# Editing a nanobody against a SPOR domain-containing protein

The target was a SPOR domain-containing protein from Methylobacteriaceae.

Target sequence: MRLYGAGFLLPVFLLAAAGTSAAAPDSGLWIVAGSFRNPDYSNFQTEAVRKASAAVRRCGLAPFNDFSGKFGFAEGYDVVVVGPYRTRVEADAVLRRLKPCVPDAFLKPGRYLGE

Starting nanobody, numbered sequentially along the chain: QVQLVESGGALVQPGGSLRLSCAASGFTVSSANMRWYRQAPGKEREWVAAITANDGYITYEDSVKGRFTISRDDARNTVYLQMNSLKPEDTAVYYCAAIELIDDGFYGFGEEDYHWGQGTQVTVSS

Backbone model:
Amino acid sequence: MRLYGAGFLLPVFLLAAAGTSAAAPDSGLWIVAGSFRNPDYSNFQTEAVRKASAAVRRCGLAPFNDFSGKFGFAEGYDVVVVGPYRTRVEADAVLRRLKPCVPDAFLKPGRYLGE
Amino acid sequence: QVQLVESGGALVQPGGSLRLSCAASGFTVSSANMRWYRQAPGKEREWVAAITANDGYITYEDSVKGRFTISRDDARNTVYLQMNSLKPEDTAVYYCAAIELIDDGFYGFGEEDYHWGQGTQVTVSS
Repeated sequence: MRLYGAGFLLPVFLLAAAGTSAAAPDSGLWIVAGSFRNPDYSNFQTEAVRKASAAVRRCGLAPFNDFSGKFGFAEGYDVVVVGPYRTRVEADAVLRRLKPCVPDAFLKPGRYLGE
Repeated sequence: QVQLVESGGALVQPGGSLRLSCAASGFTVSSANMRWYRQAPGKEREWVAAITANDGYITYEDSVKGRFTISRDDARNTVYLQMNSLKPEDTAVYYCAAIELIDDGFYGFGEEDYHWGQGTQVTVSS
């Protein structure tokens, strides 16, 4: 006579992946560190975007890229941005830090819509 | 409607000086990124100097730092390149370029967004 052992129901600890990904804030002052024509939005992560992102990192800042329209900017561009920042004083300080690496960088108000 | 007209190119001896001018029409030079490029025979066009629209930030290619000065005259709608201590290696056609503003101060960073002048010849020869 074979006895079947009762199955132990262990509570499955779903370790929620501690996604420490802070969602980017929606509105504020953005630093545009790259802006490359892509009227069809057909190419993403182009060589130009990669080079601009690397330039931002050389100045110790964190680049983010998406389509220009998602920020309320002129349509038809891939942008590389830093931010957003809530005050002009803070944004200007970061822009000054970035200028040696990306001389064409500029501030622009925007609201990032994501996705 | 946008036009850029370079002038001031000449034959000059090594160590000499020239001032190039870029007269702009169809936009205001203080509202554009303005650049100088040059192209030597058989070489690709290379960037030389820039002055940005919003903050007037000035940058130079390393080989011209301390010798060349970019400046902007808003009253004449003109950008200048003062070239001192000229060397034979500075021999090139010099081009003015402008990156025009679009939509509330937004710029394209690609060279396809540039307006170009026709160029002015600089020759440095003994």

All structures and binding outcomes here were computed by a model, not measured.

## Candidate 1: T52N

Binder T52, in CDR2, only grazed target K99, P103 and D104. The predicted affinity of the T52N variant came out ahead of the starting design's, and the edit was kept. N52 made no steady target contact, so the contacts did not explain the gain.

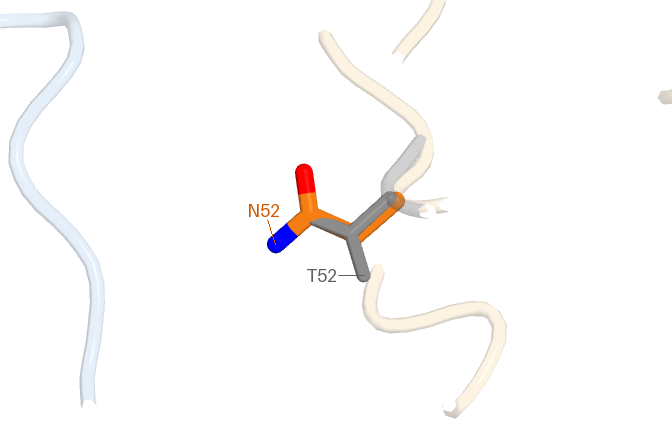
T52N, with the old side chain gray and the new one orange; target residues, blue in close-ups, are too distant to appear. Each close-up shows one of several predicted models, with close polar atoms joined by dashes; the discussion ignores those that don't recur across predictions.

## Candidate 2: R35H+L101V

Binder R35, in CDR1, formed a salt bridge with target D104, while L101, in CDR3, had no lasting contact. Our model estimated that R35H+L101V greatly boosted binding, and both edits were carried forward.

H35 packed against target P103 and hydrogen-bonded to target D104, and binder N52 gained a hydrogen bond to target K99. V101 stayed out of contact, which made histidine the likelier cause, though this pair could not establish that.

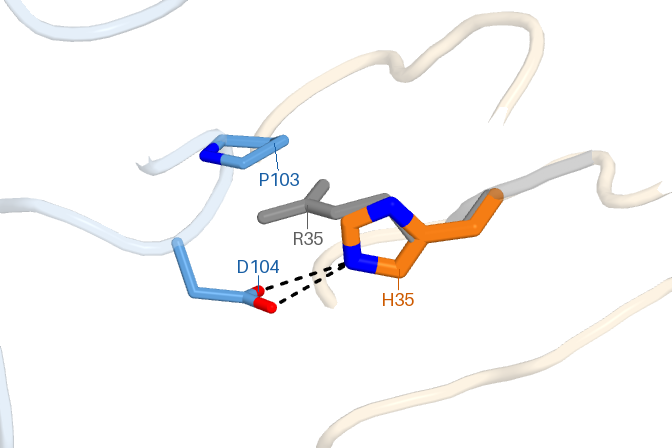
R35H beside target P103 and D104.

## Candidate 3: H35R

This edit restored arginine where binder H35 met target P103 and D104, leaving V101 in place. Predicted affinity following H35R turned out far lower, so H35 stayed.

R35 regained its salt bridge but lacked the P103 packing. The reversal isolated position 35 and suggested that a compact polar ring fitted there better than a long, charged side chain.

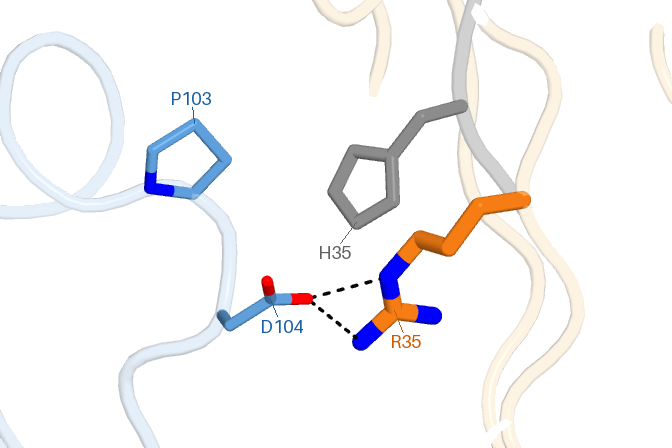
H35R beside target P103 and D104.

## Candidate 4: G110Y

Binder G110, in CDR3, shared a backbone hydrogen bond with target S35. Modelled binding under G110Y was severely impaired, and the edit was dropped.

Y110 reached target F36, A48, K51 and A52, but binder positions 109 and 110 both lost their backbone bonds to S35. Making room for the ring probably displaced the loop.

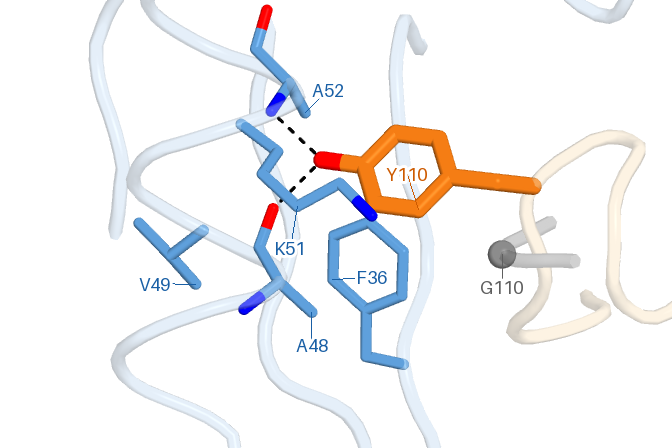
G110Y among target F36, A48, K51 and A52.

## Candidate 5: D104K+F109K

In CDR3, the backbone of binder D104 hydrogen-bonded to target K108. Binder F109 lay against target V32 through S35, V102, D104 and F106, and paired with the S35 backbone. By the model's reckoning, the D104K+F109K variant was a far weaker binder than the best design so far, and it was discarded.

Both lysines merely brushed the target. Losing the aromatic packing was a plausible cause, as was placing a positive charge near target K108.

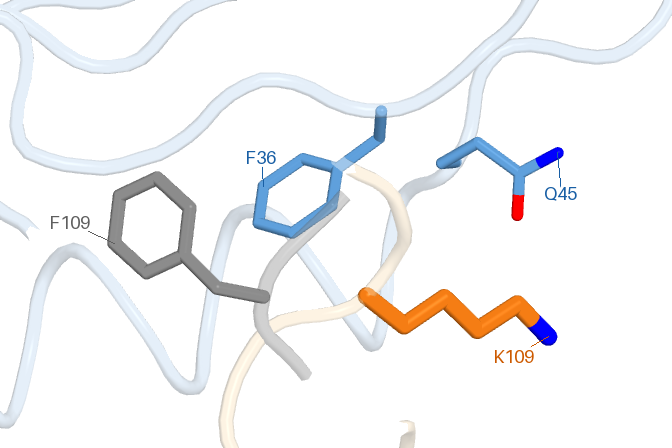
F109K with target F36 and Q45.

## Candidate 6: N52E

Binder N52 hydrogen-bonded to target K99. N52E was predicted to make the nanobody bind worse and was not kept. E52 packed against K99 and formed a salt bridge with it, so the contacts did not account for the loss. The cost of stripping water from the charge may have outweighed the pairing.

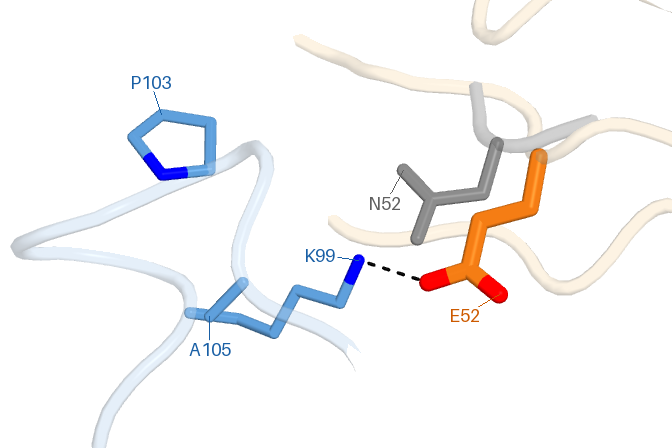
N52E near target K99, P103 and A105.

## Candidate 7: N52T

Binder N52, the partner of target K99, was returned to threonine. Set against the best design so far, the N52T variant came out ahead in predicted affinity and took its place.

Binder T52 and A50 packed against target P103, binder Y57 met target P100, and binder D55 formed a salt bridge with K99. Threonine had fared worse than asparagine before R35H+L101V, so its value apparently depended on the surrounding interface.

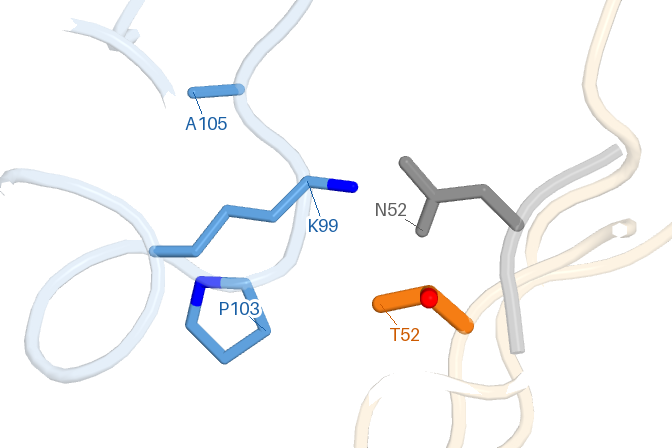
N52T near target K99, P103 and A105.

## Candidate 8: N33K+F106Y

Binder N33, in CDR1, hydrogen-bonded to target D104. Binder F106, in CDR3, nestled among target V32, S68, F73, A74, Y77, V79, F106 and K108. Our model estimated that N33K+F106Y sharply diminished binding, and the pair was rejected. The variant could not be placed reliably on the target, leaving no contacts to interpret.

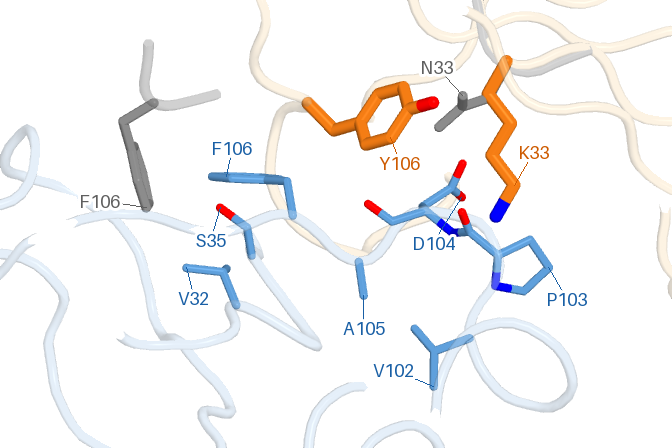
N33K+F106Y overlaid on the earlier pose, with target V32, S35, D104 and F106.

## Candidate 9: F106Y

This edit alone added a hydroxyl to binder F106 in its largely hydrophobic pocket. Computed affinity following F106Y turned out essentially unchanged, and phenylalanine was retained.

Y106 kept most of the packing and hydrogen-bonded to target S35. That tolerance pointed to N33K, alone or in combination, as the source of the preceding loss.

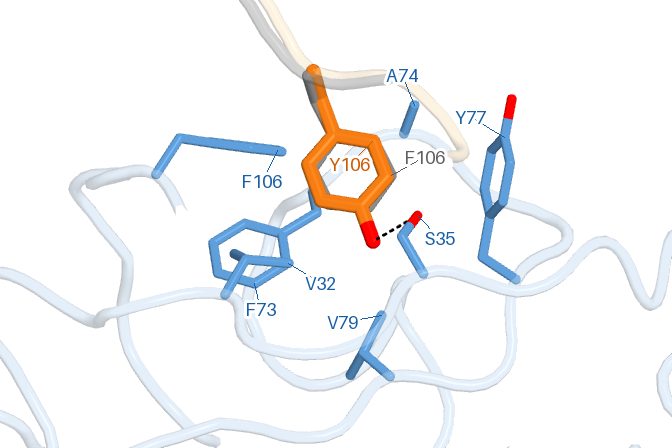
F106Y among target S35, F73, Y77 and F106.

## Candidate 10: N33F+D113W

Binder N33 hydrogen-bonded to target D104, and binder D113, in CDR3, formed a salt bridge with target R37. Predicted binding under N33F+D113W was heavily impaired, and neither edit was kept.

No trustworthy pose emerged. Each edit replaced a small polar partner with a bulky aromatic group, and either could have been responsible.

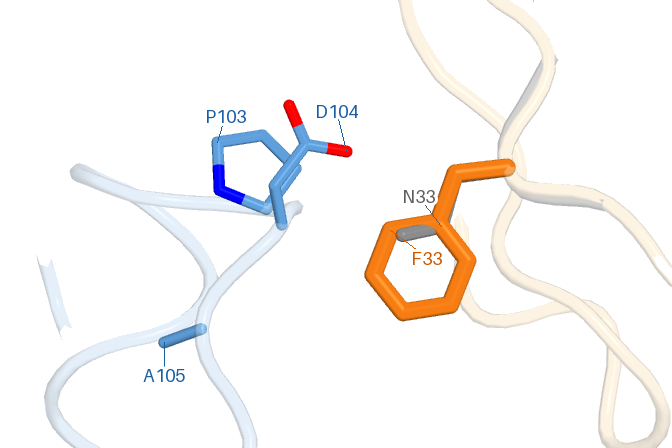
N33F overlaid on the earlier pose, with target P103, D104 and A105.

## Candidate 11: F106M

Methionine replaced the binder F106 ring that sat against target F73, Y77 and their neighbours. By the model's reckoning, the F106M variant was about as good a binder as the best design so far, which stayed in place.

M106 still reached target F73, A74, Y77 and K108. A long hydrophobic side chain seemed sufficient even without a ring.

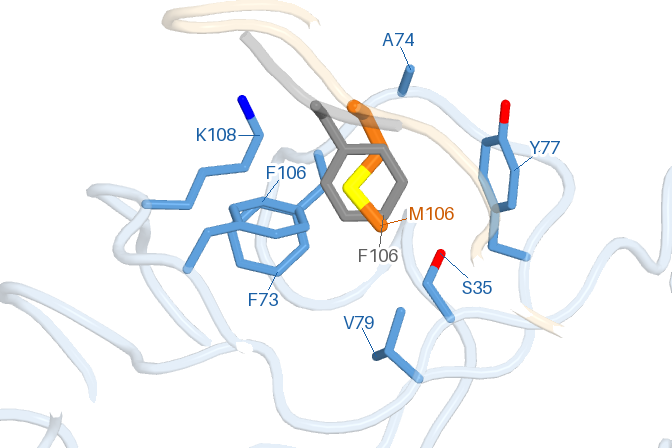
F106M among target F73, A74, Y77 and K108.

## Candidate 12: I99L+F106V

Binder I99, in CDR3, skimmed target D104, while binder F106 filled the pocket. I99L+F106V was predicted to make the nanobody bind far worse and was set aside.

L99 packed against target D104, but V106 only grazed target F106. Valine was probably too short, although the two edits were not separated here.

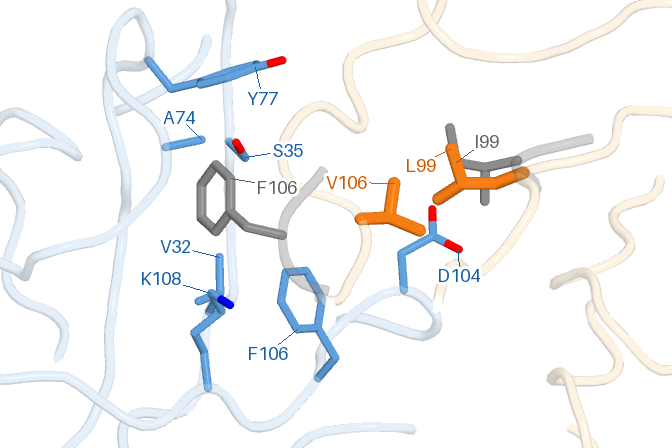
I99L+F106V with target Y77, D104, F106 and K108.

## Candidate 13: Y107F+F109M

Binder Y107, in CDR3, rested on target F106 and bonded through its backbone to target S35. Binder F109 covered target V32 through S35, D104 and F106. The predicted affinity of the Y107F+F109M variant came out behind that of the best design so far, and the pair was dropped.

Both new residues kept most local contacts, but binder A50 and T52 left target P103, and binder D55 lost its salt bridge to target K99. Either edit may have shifted how the nanobody sat.

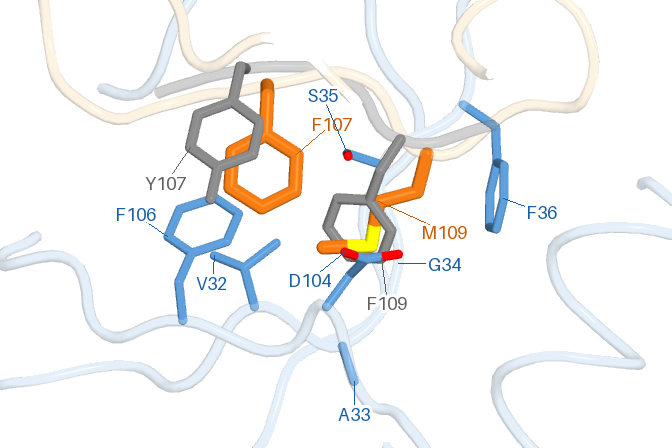
Y107F+F109M against target V32 through F36, D104 and F106.

## Candidate 14: F106D+Y107F

Binder F106 occupied the pocket, with Y107 alongside on target F106 and S35. Our model estimated that F106D+Y107F greatly diminished binding, so neither edit advanced.

D106 made no stable contact, and F107 moved onto target V32, F73, Y77 and V79. The hydrophobic site probably excluded the charged aspartate, and the neighbouring ring did not make up for it.

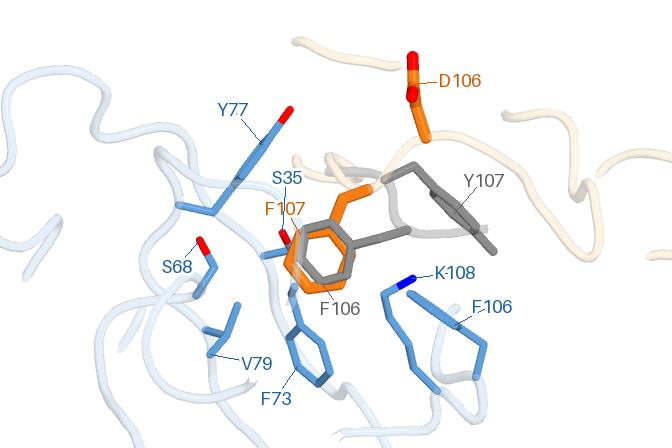
F106D+Y107F with target S35, F73, Y77 and V79.

## Candidate 15: F106V

Valine alone replaced binder F106 in the pocket by target F73 and Y77. Predicted affinity following F106V turned out far lower, and the edit was rejected.

V106 kept only a glancing contact with target F106, and binder D55 lost its salt bridge. This edit was therefore damaging without I99L, probably because valine lacked the reach of phenylalanine, tyrosine or methionine.

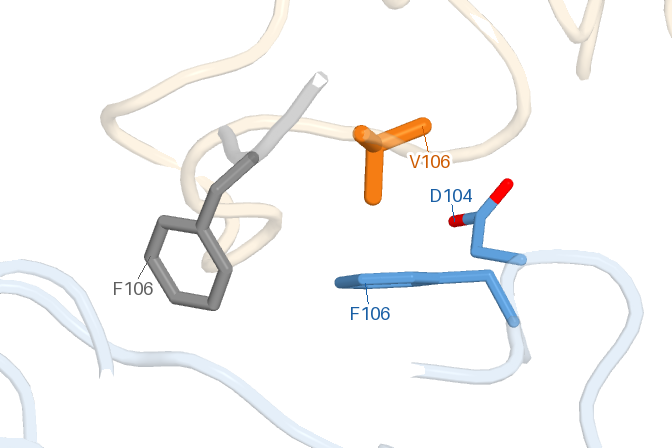
F106V near target D104 and F106.

## Candidate 16: H35Y+G108Q

Binder H35 engaged target P103 and D104, while binder G108, in CDR3, lightly touched target S35 and Y77. Modelled binding under H35Y+G108Q was severely impaired, and the pair was discarded.

The model found no dependable pose. Both edits added bulk, so crowding at either site was possible.

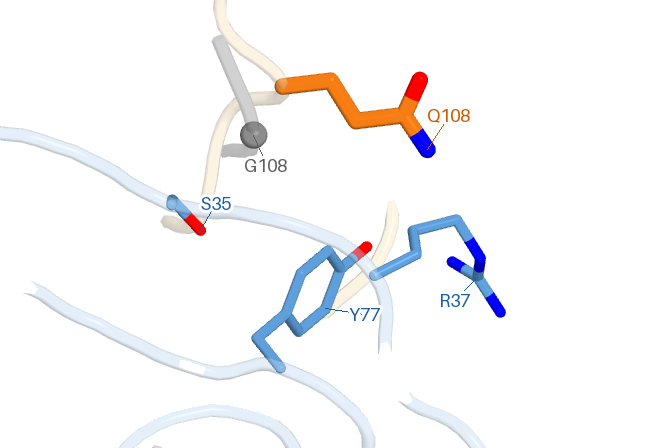
G108Q near target S35, R37 and Y77.

## The final design and what the predictions favored

Candidate 7 was the best overall, with far better predicted binding than the start. Because position 52 had reverted, its net edits were R35H+L101V.

Final sequence: QVQLVESGGALVQPGGSLRLSCAASGFTVSSANMHWYRQAPGKEREWVAAITANDGYITYEDSVKGRFTISRDDARNTVYLQMNSLKPEDTAVYYCAAIEVIDDGFYGFGEEDYHWGQGTQVTVSS

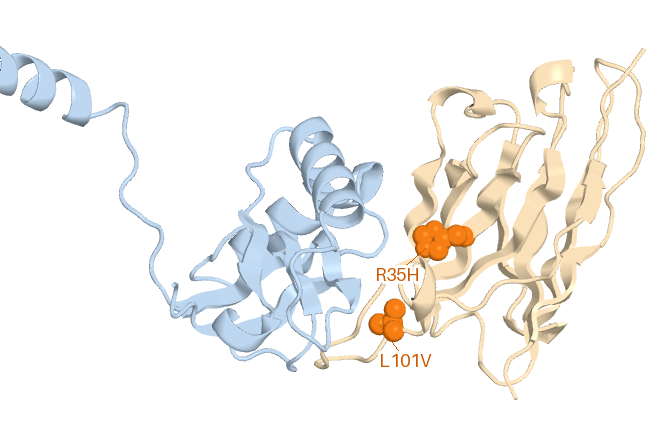
The final complex, with the target pale blue, the binder pale orange and the side chains changed by R35H+L101V as orange spheres.

In CDR3, the predictions favored a large, mostly hydrophobic side chain at binder position 106, reaching toward target F73 and Y77. Phenylalanine, tyrosine and methionine all served. They also favored keeping binder Y107, F109 and G110, whose backbones bonded to target S35.

Around target P103 and D104, they preferred histidine to arginine at binder position 35, alongside the small polar N33 and, in that setting, T52. The best design also paired binder D55 with target K99 and binder D113 with target R37, though neither residue was edited alone.

The predictions argued against valine and probably aspartate at binder position 106, a bulky ring at 110 and, less certainly, large residues at 33. An added salt bridge was no guarantee of better predicted binding, as H35R and N52E showed.